Target, the C-terminal domain-containing antirepressor protein from Enterobacterales (possibly a single domain of it): MISKLQFNQLAEQVRLYETRLTELEQVITTMQRKHSIPEGMSPLTTLAAEMGLSTSKAELLARNCGVLVVRQGNQLIVNESRYREAATIVIKGSKRKIGSKYWYHPLIGKFIMTGRAPK

Starting antibody Fv: VH: QVQLVQSGAEVKKPGSSVKVSCKASGYTFTDDPINWVRQAPGQGLEWMGWIWPGFDTTYYNPKFKGRVTITADKSTSTAYMELSSLRSEDTAVYYCARQDIDTTGLYWGQGTTVTVSS VL: DIVMTQSPDSLAVSLGERATINCRSSQSLLDDVGDNNLEWYQQKPGQPPKLLIYKASTRASGVPDRFSGSGSGTDFTLTISSLQAEDVAVYYCFHTAGPPYTFGGGTKVEIK

The two are predicted to dock like this:
């Protein structure tokens, strides 16, 4: 027998998982019916280049921040708004010694930022 | 000039704990990890773990998981390593080392001898 | 865990001759920014280890130019081009490619 509080907590988790499943179903349906990128998704390589990150570091960022990474043919796509939110947090939290070309964040390690940081 | 000064030698009984301090100077303490490495008499070097004070992040060698705790006090630029449930096999020299994160190279303290005997 | 294998375990070399120490890692130490995360340390009796080489081939400040490092990926070499009396020590390779970090078993270098 579970308490009313435990039931409510489980119900909320079920709602969260249902939301995630619905998002995944929409992505799969779009990909199955068309070769187009689903609305709200973007190629990871495009976002990586915009942020000045290598593709490998951008993928690591997405995975470690819980941003869904989906393969579409020869490319990876991600939810753009969730990726930008995660990337902003990680880049703002990254550190660089004075005069060094290397940046560091525990979630992605050592990296070189090739562009200007977004404002 | 980078300098790491460790606490003095310790003699401990089996089953007790030891806490070694490592005071850093000559660099920005939060920029670089502090690593802990030990060396048993006549043996090689064994990496125990590190703390990165700027991110409050630690990593432990699985061989020591559950027995070693690494901490840092940013206000005093001092790192600590505590090893619990001591055994005679833990008799060693314990080193702290500042890791220049750009080169990953280690710059070592003088070492702290810990002797575990009944 | 990345296993670091040094050879030989000990080495006797005449003064002024070349000493060569090999280190092999079980995984590549080359990272995605192009650095080999491999270091060489010298340890004399009763002293802490001293950094000689970082990024496989770059000498640390104050290290004589008779010490050189080479190699990439999984196979690395420390060379002492002309052994001096003060070079008698144990030498360790060490990787920082990702935790846990590990040392090689060490190579004791002696005067023949």
């Amino acid at each position: 027998m579970i308490s009313k509080l435990q039931f409510n907590q489980l119900a909320e988790q079920v709602r969260l998982y249902e939301t995630r499943l619905t998002e995944l179903e929409q992505v799969i349906t779009t990909m199955q019916r068309k070769h187009s990128i689903p609305e709200g998704m973007s190629p990871l390589t495009t976002l990586a280049a915009e942020m000045g990150l290598s593709t490998s570091k951008a993928e690591l960022l997405a995975r470690n921040c819980g941003v869904l990474v989906v393969r579409q043919g020869n490319q990876l796509i991600v939810n753009e708004s969730r990726y930008r939110e995660a990337a902003t947090i990680v880049i703002k939290g990254s550190k660089r010694k004075i005069g060094s070309k290397y940046w560091y964040h525990p979630l992605i390690g050592k990296f070189i930022m090739t562009g200007r940081a977004p404002k | 000039q980078v300098q790491l000064v460790q606490s003095g030698a310790e003699v401990k009984k089996p089953g007790s704990s030891v806490k070694v301090s490592c005071k850093a100077s000559g660099y920005t303490f939060t920029d670089d990890p502090i690593n802990w490495v030990r060396q048993a008499p006549g043996q090689g070097l064994e990496w125990m773990g590190w703390i990165w004070p700027g991110f409050d992040t630690t990593y432990y060698n699985p061989k020591f998981k559950g027995r070693v705790t690494i901490t840092a006090d940013k206000s005093t630029s001092t790192a600590y390593m505590e090893l619990s449930s001591l055994r005679s096999e833990d008799t060693a020299v314990y080193y702290c080392a500042r890791q220049d994160i750009d080169t990953t190279g280690l710059y070592w303290g003088q070492g702290t001898t810990v002797t575990v005997s009944s | 865990d990345i296993v670091m294998t040094q050879s030989p375990d000990s080495l006797a070399v005449s003064l002024g001759e070349r000493a060569t120490i090999n280190c092999r890692s079980s995984q590549s130490l080359l990272d995605d920014v192009g650095d080999n995360n491999l270091e060489w340390y010298q340890q004399k009796p009763g002293q802490p280890p001293k950094l000689l080489i970082y990024k496989a081939s770059t000498r640390a400040s104050g290290v004589p130019d008779r010490f050189s490092g080479s190699g990439s990926g999984t196979d690395f070499t420390l060379t002492i081009s002309s052994l001096q009396a003060e070079d008698v020590a144990v030498y360790y390779c060490f990787h920082t490619a990702g935790p846990p970090y590990t040392f090689g078993g060490g190579t004791k270098v002696e005067i023949k």

The site was a lysine-rich surface of loops and strands. VH Asp32 and VH Asp100 formed salt bridges with the target's Lys97, and VL Asp35 with its Lys110, while VH Trp52 and VH Ile101 lay against its Tyr104. Binder residues are marked VH or VL throughout, and unmarked residues are the target's. Numbering is sequential along each chain.

All structures were predicted, and every verdict on binding was computed from them, not measured. Each step was compared with the baseline, the best design up to that point.

## Step 1: VH 104 and VL 98

When VH T104L and VL G98T were introduced, predicted binding weakened, and the baseline stayed. Neither original residue, in CDR-H3 and CDR-L3 respectively, had steady contact with the target. The variant could not be placed with confidence, so contacts offered no explanation.

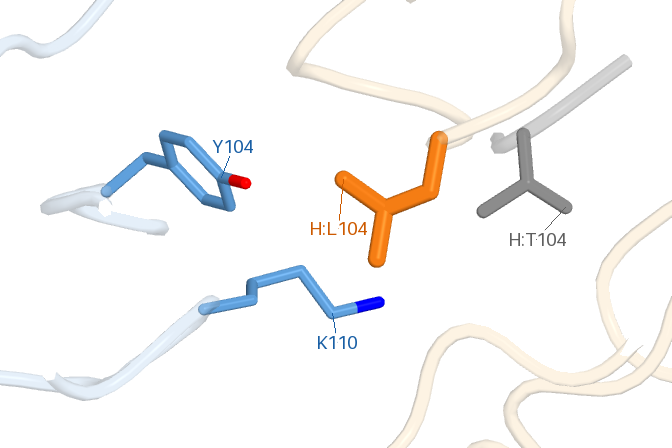
VH T104L near Tyr104 and Lys110, with the old side chain gray, the new one orange and target residues blue. The close-ups each come from a single predicted structure, whose polar contacts are dashed; the text goes by what most predictions agree on, which may be fewer bonds.

## Step 2: VH 55 and VL 32

VH F55L with VL D32L left the baseline far ahead in predicted binding. VH Phe55 in CDR-H2 had rested against Lys95, His105 and Pro106, and VL Asp32 in CDR-L1 had hydrogen-bonded to Ser56. Leucine offers neither a flat ring nor a polar side chain, but with no reliable pose, the cost could not be assigned to either swap.

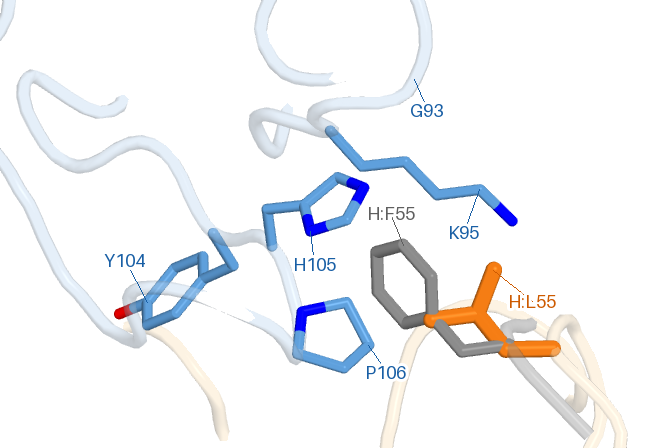
VH F55L laid onto the baseline pose, beside Lys95, His105 and Pro106.

## Step 3: VH 32, VH 54 and VL 35

According to the prediction, VH D32S, VH G54R and VL D35N made the binder far worse at holding the target, and were discarded. The aspartates had paired with Lys97 and Lys110, and the backbone of VH Gly54 had bonded to Lys95. The new pose was uncertain, but removing acids while adding an arginine plausibly suited this positive surface poorly.

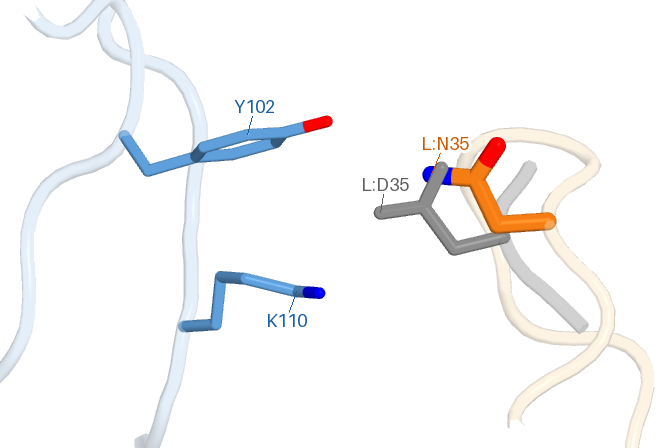
VL D35N laid onto the baseline pose, beside Tyr102 and Lys110.

## Step 4: VL 33 and VL 56

VL V33I and VL A56G improved the predicted affinity, and both entered the baseline. VL Val33 in CDR-L1 had touched only Ile112, whereas isoleucine, a carbon larger, also reached Tyr102, Lys110 and Phe111. VL position 56 in CDR-L2 had no steady contact before or after. Fuller hydrophobic packing was the likelier cause, though the swaps were not tested apart.

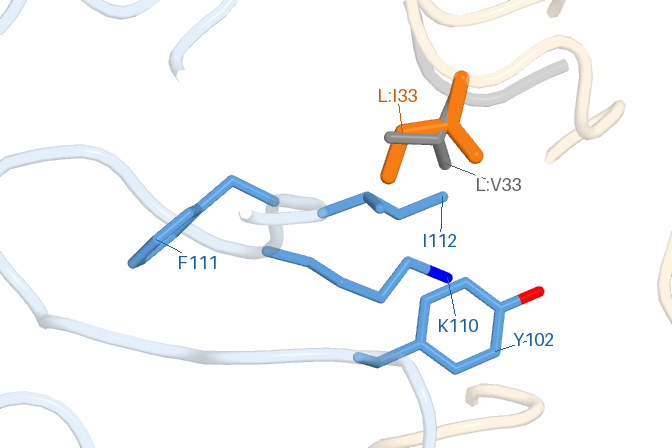
VL V33I among Tyr102, Lys110, Phe111 and Ile112.

## Step 5: VH 104 and VL 99

When VH T104L was paired with VL P99L, modelled binding fell sharply, and neither was kept. Neither original residue had a steady hold on the target, and no dependable pose emerged. Losing a proline can alter a loop such as CDR-L3, but the contacts left this result unexplained.

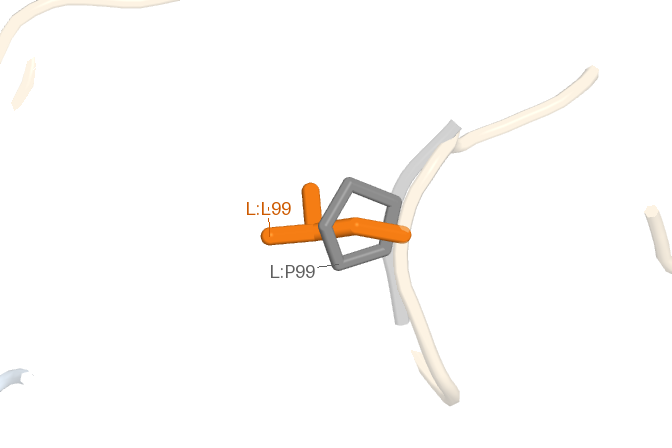
VL P99L laid onto the baseline pose, with no target residue close enough to be drawn.

## Step 6: VH 55 and VH 59

Set against VH F55M with VH Y59H, the baseline held a large predicted advantage. Flexible methionine replaced the ring that had met Lys95, His105 and Pro106, while VH Tyr59, also in CDR-H2, had lacked steady contacts. The variant's placement was too uncertain to show what had been lost.

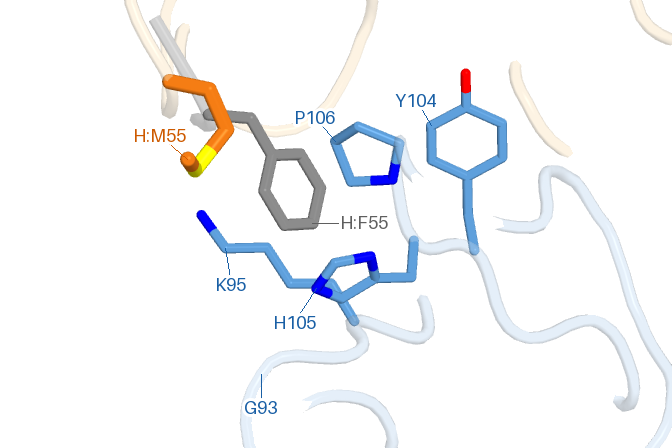
VH F55M laid onto the baseline pose, beside Lys95, His105 and Pro106.

## Step 7: VH 54 and VH 55

VH G54Y and VH F55N were predicted to make the binder far better at holding the target, and both joined the baseline. VH Tyr54 lay against Lys95, replacing glycine's backbone hydrogen bond with the packing that an aromatic ring can offer a lysine's long chain. VH Asn55 gave up phenylalanine's contacts and hydrogen-bonded to the backbone of Gly93.

The pose shifted too. VH Asp31 left Lys97 for a salt bridge with Lys95, VH Pro33 met Tyr104, and VH Trp50 met Pro106. VH Asp32 lost its bridge to Lys97, but VH Arg98 also escaped that lysine's like charge. The gain probably reflected this whole rearrangement.

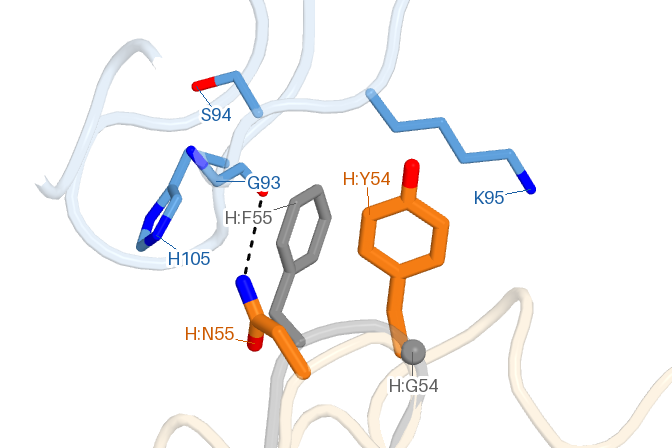
VH G54Y and VH F55N near Gly93, Ser94, Lys95 and His105, with the old binder laid onto the new pose.

## Step 8: VH 57 and VL 98

With VH T57N and VL G98S, predicted affinity was about the same, so the baseline stood. VH Asn57 in CDR-H2 settled against His105, which threonine had only grazed. VL Ser98 brushed Leu60 and Asn64, little more than glycine had done, and VL Pro99 lost touch with Leu107. These small changes may have cancelled out.

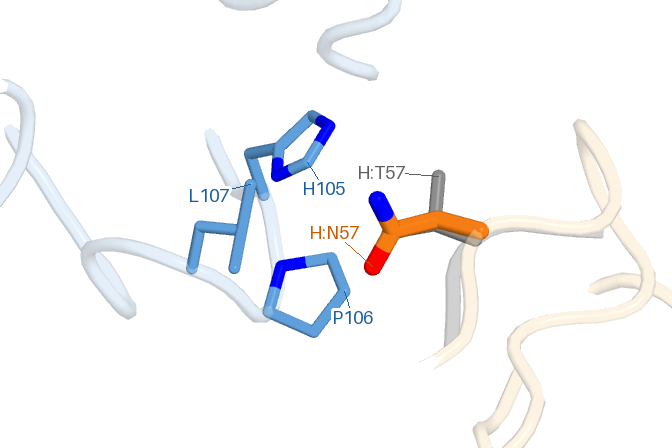
VH T57N beside His105, Pro106 and Leu107.

## Step 9: VH 54 and VL 101

When VH Y54F and VL Y101R were introduced, computed binding weakened greatly, and both were dropped. VH Phe54 still lay on Lys95, VL Arg101 in CDR-L3 skimmed Pro106 as tyrosine had, and VH Gln99 even gained a hydrogen bond to Tyr104. The contacts did not explain the loss; the missing hydroxyl or the added positive charge might have mattered.

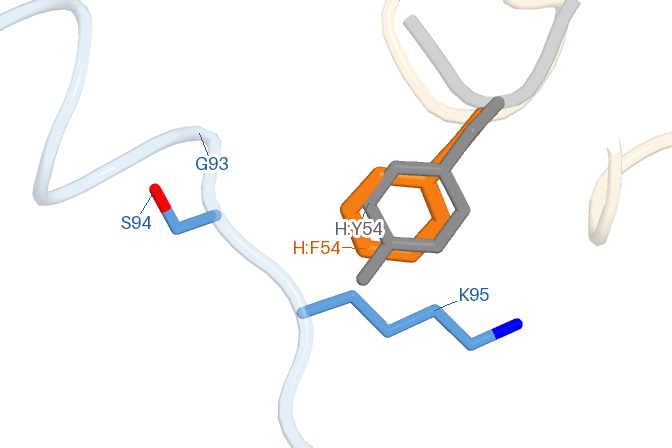
VH Y54F beside Gly93, Ser94 and Lys95.

## Step 10: VH 33, VL 32 and VL 98

The predicted contest between the baseline and VH P33G with VL D32T and VL G98K went heavily to the baseline. VH Pro33 in CDR-H1 had packed against Tyr104, VL Asp32 had bonded to Ser54 and leaned on Lys57, and VL Gly98 had grazed Leu60. No trustworthy pose resulted. Lost packing and a more positive binder were both plausible causes.

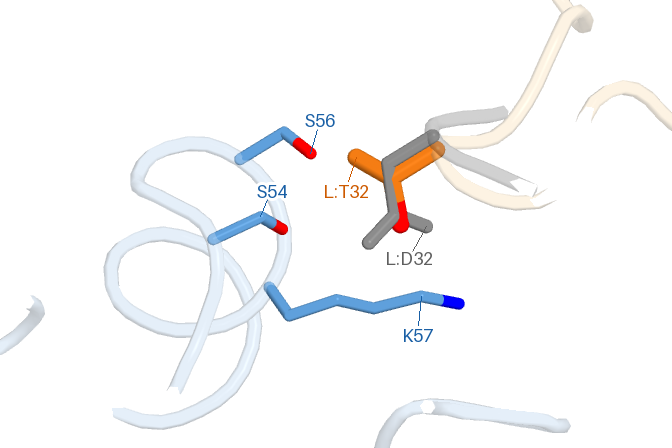
VL D32T laid onto the baseline pose, beside Ser54, Ser56 and Lys57.

## Step 11: VH 52 and VL 97

In the prediction, VH W52T and VL A97V made the binder much worse at holding the target, and were set aside. The broad ring of VH Trp52 had spanned Lys95, Tyr104, His105 and Pro106, while threonine kept only Tyr104 and Pro106. VL Val97 gained a backbone hydrogen bond to Lys57, where alanine had merely brushed Leu60.

The pose moved, adding polar contacts, including a restored bridge from VH Asp32 to Lys97, but stripping packing from Leu107, Ser54 and Lys57. The new bonds apparently could not replace the lost surface.

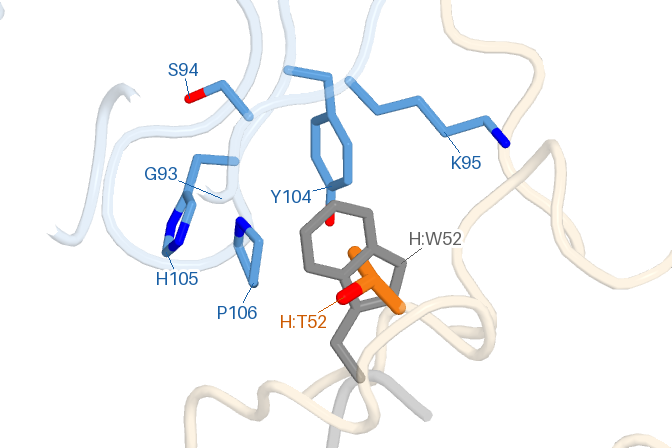
VH W52T against Lys95, Tyr104, His105 and Pro106.

## Step 12: VH 59 and VL 99

VH Y59H and VL P99F left the expected affinity roughly level, and were not retained. VH His59 kept tyrosine's packing on Asn64 and Leu107, and VL Phe99 added Pro106 to proline's contacts with that same pair. Elsewhere, VH Asp102 traded its Lys97 salt bridge for a hydrogen bond to Tyr104, which VH Pro33 and VH Trp52 no longer touched. Contacts seemed redistributed without net gain.

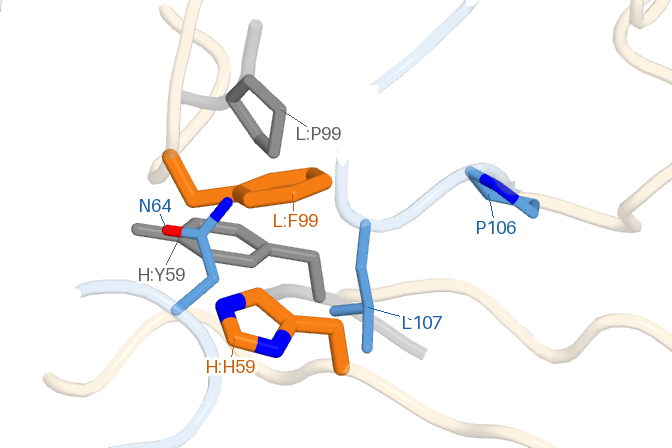
VL P99F and VH Y59H near Asn64, Pro106 and Leu107.

## Step 13: VH 104, VL 37 and VL 98

When VH T104L, VL N37L and VL G98T were introduced, predicted binding improved, and all were carried forward. VL Thr98 hydrogen-bonded to Asn64 on a target helix, which glycine has no side chain to do. VH Leu104 just grazed Tyr104, and VL position 37 remained without steady contact. VL Asp35 lost its Lys110 bridge, and VL Pro99 its Leu107 contact.

VH T104L with VL G98T had fared worse in step 1. The difference could have come from VL N37L or from the intervening swaps and shifted pose.

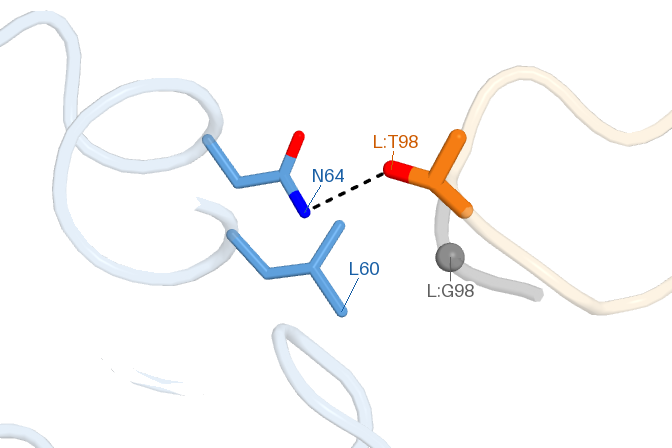
VL G98T beside Leu60 and Asn64.

## Step 14: VH 101 and VL 97

VH I101L with VL A97Y tied with the baseline in predicted binding, and was not adopted. VH Leu101 in CDR-H3 covered Tyr104 as its isomer had. VL Tyr97 packed against Leu60, which alanine had scarcely reached, but VH Asp102 lost a backbone hydrogen bond to Lys110, perhaps offsetting that gain.

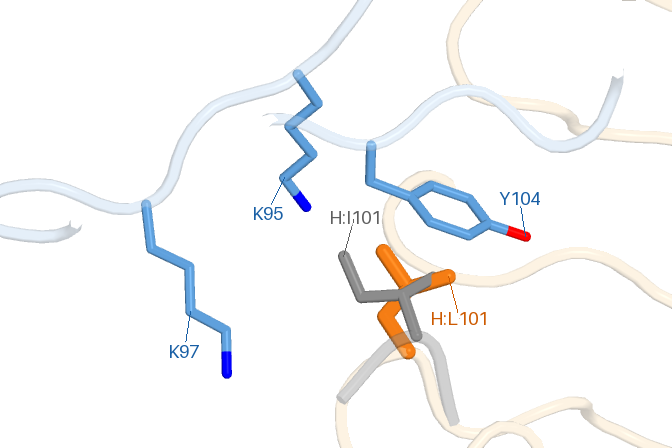
VH I101L near Lys95, Lys97 and Tyr104.

## The final design

The step 13 design was the best overall: VH: QVQLVQSGAEVKKPGSSVKVSCKASGYTFTDDPINWVRQAPGQGLEWMGWIWPYNDTTYYNPKFKGRVTITADKSTSTAYMELSSLRSEDTAVYYCARQDIDTLGLYWGQGTTVTVSS VL: DIVMTQSPDSLAVSLGERATINCRSSQSLLDDIGDNLLEWYQQKPGQPPKLLIYKGSTRASGVPDRFSGSGSGTDFTLTISSLQAEDVAVYYCFHTATPPYTFGGGTKVEIK

It carried VH G54Y, F55N and T104L, with VL V33I, N37L, A56G and G98T. Its interface was modelled with confidence, and its predicted binding was far better than the starting design's.

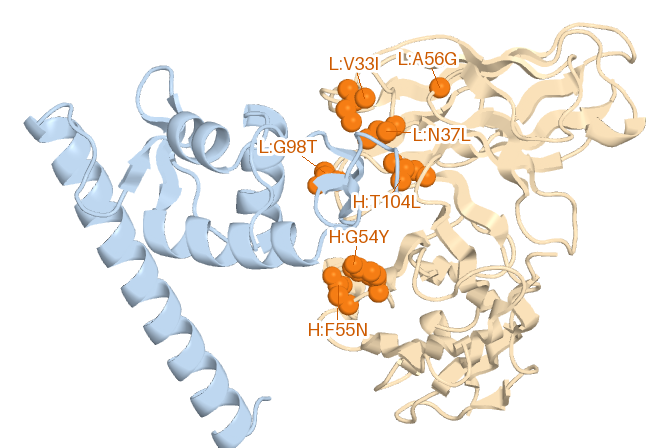
The final complex, with the target pale blue, the binder pale orange and side chains that differ from the start as orange spheres.

## What the target wanted

The predictions favored broad nonpolar cover over the stretch from Tyr104 to Leu107, supplied by VH Trp50, VH Trp52, VH Tyr59, VH Pro33 and an aliphatic residue at VH 101. They also favored tyrosine at VH 54 against Lys95, and isoleucine at VL 33 against Tyr102 and Phe111.

Around that core, the best model placed acids at VH 31 and VH 102 for Lys95 and Lys97, and at VL 32 for Ser54. Small polar side chains at VH 55 and VL 98 bonded to the Gly93 backbone and Asn64.

The changes to avoid were shrinking VH Trp52, replacing VL Asp32, putting leucine or methionine at VH 55, and adding arginine or lysine opposite this positive surface. Each accompanied a large predicted loss, though always alongside other swaps, so these cautions rested on combinations.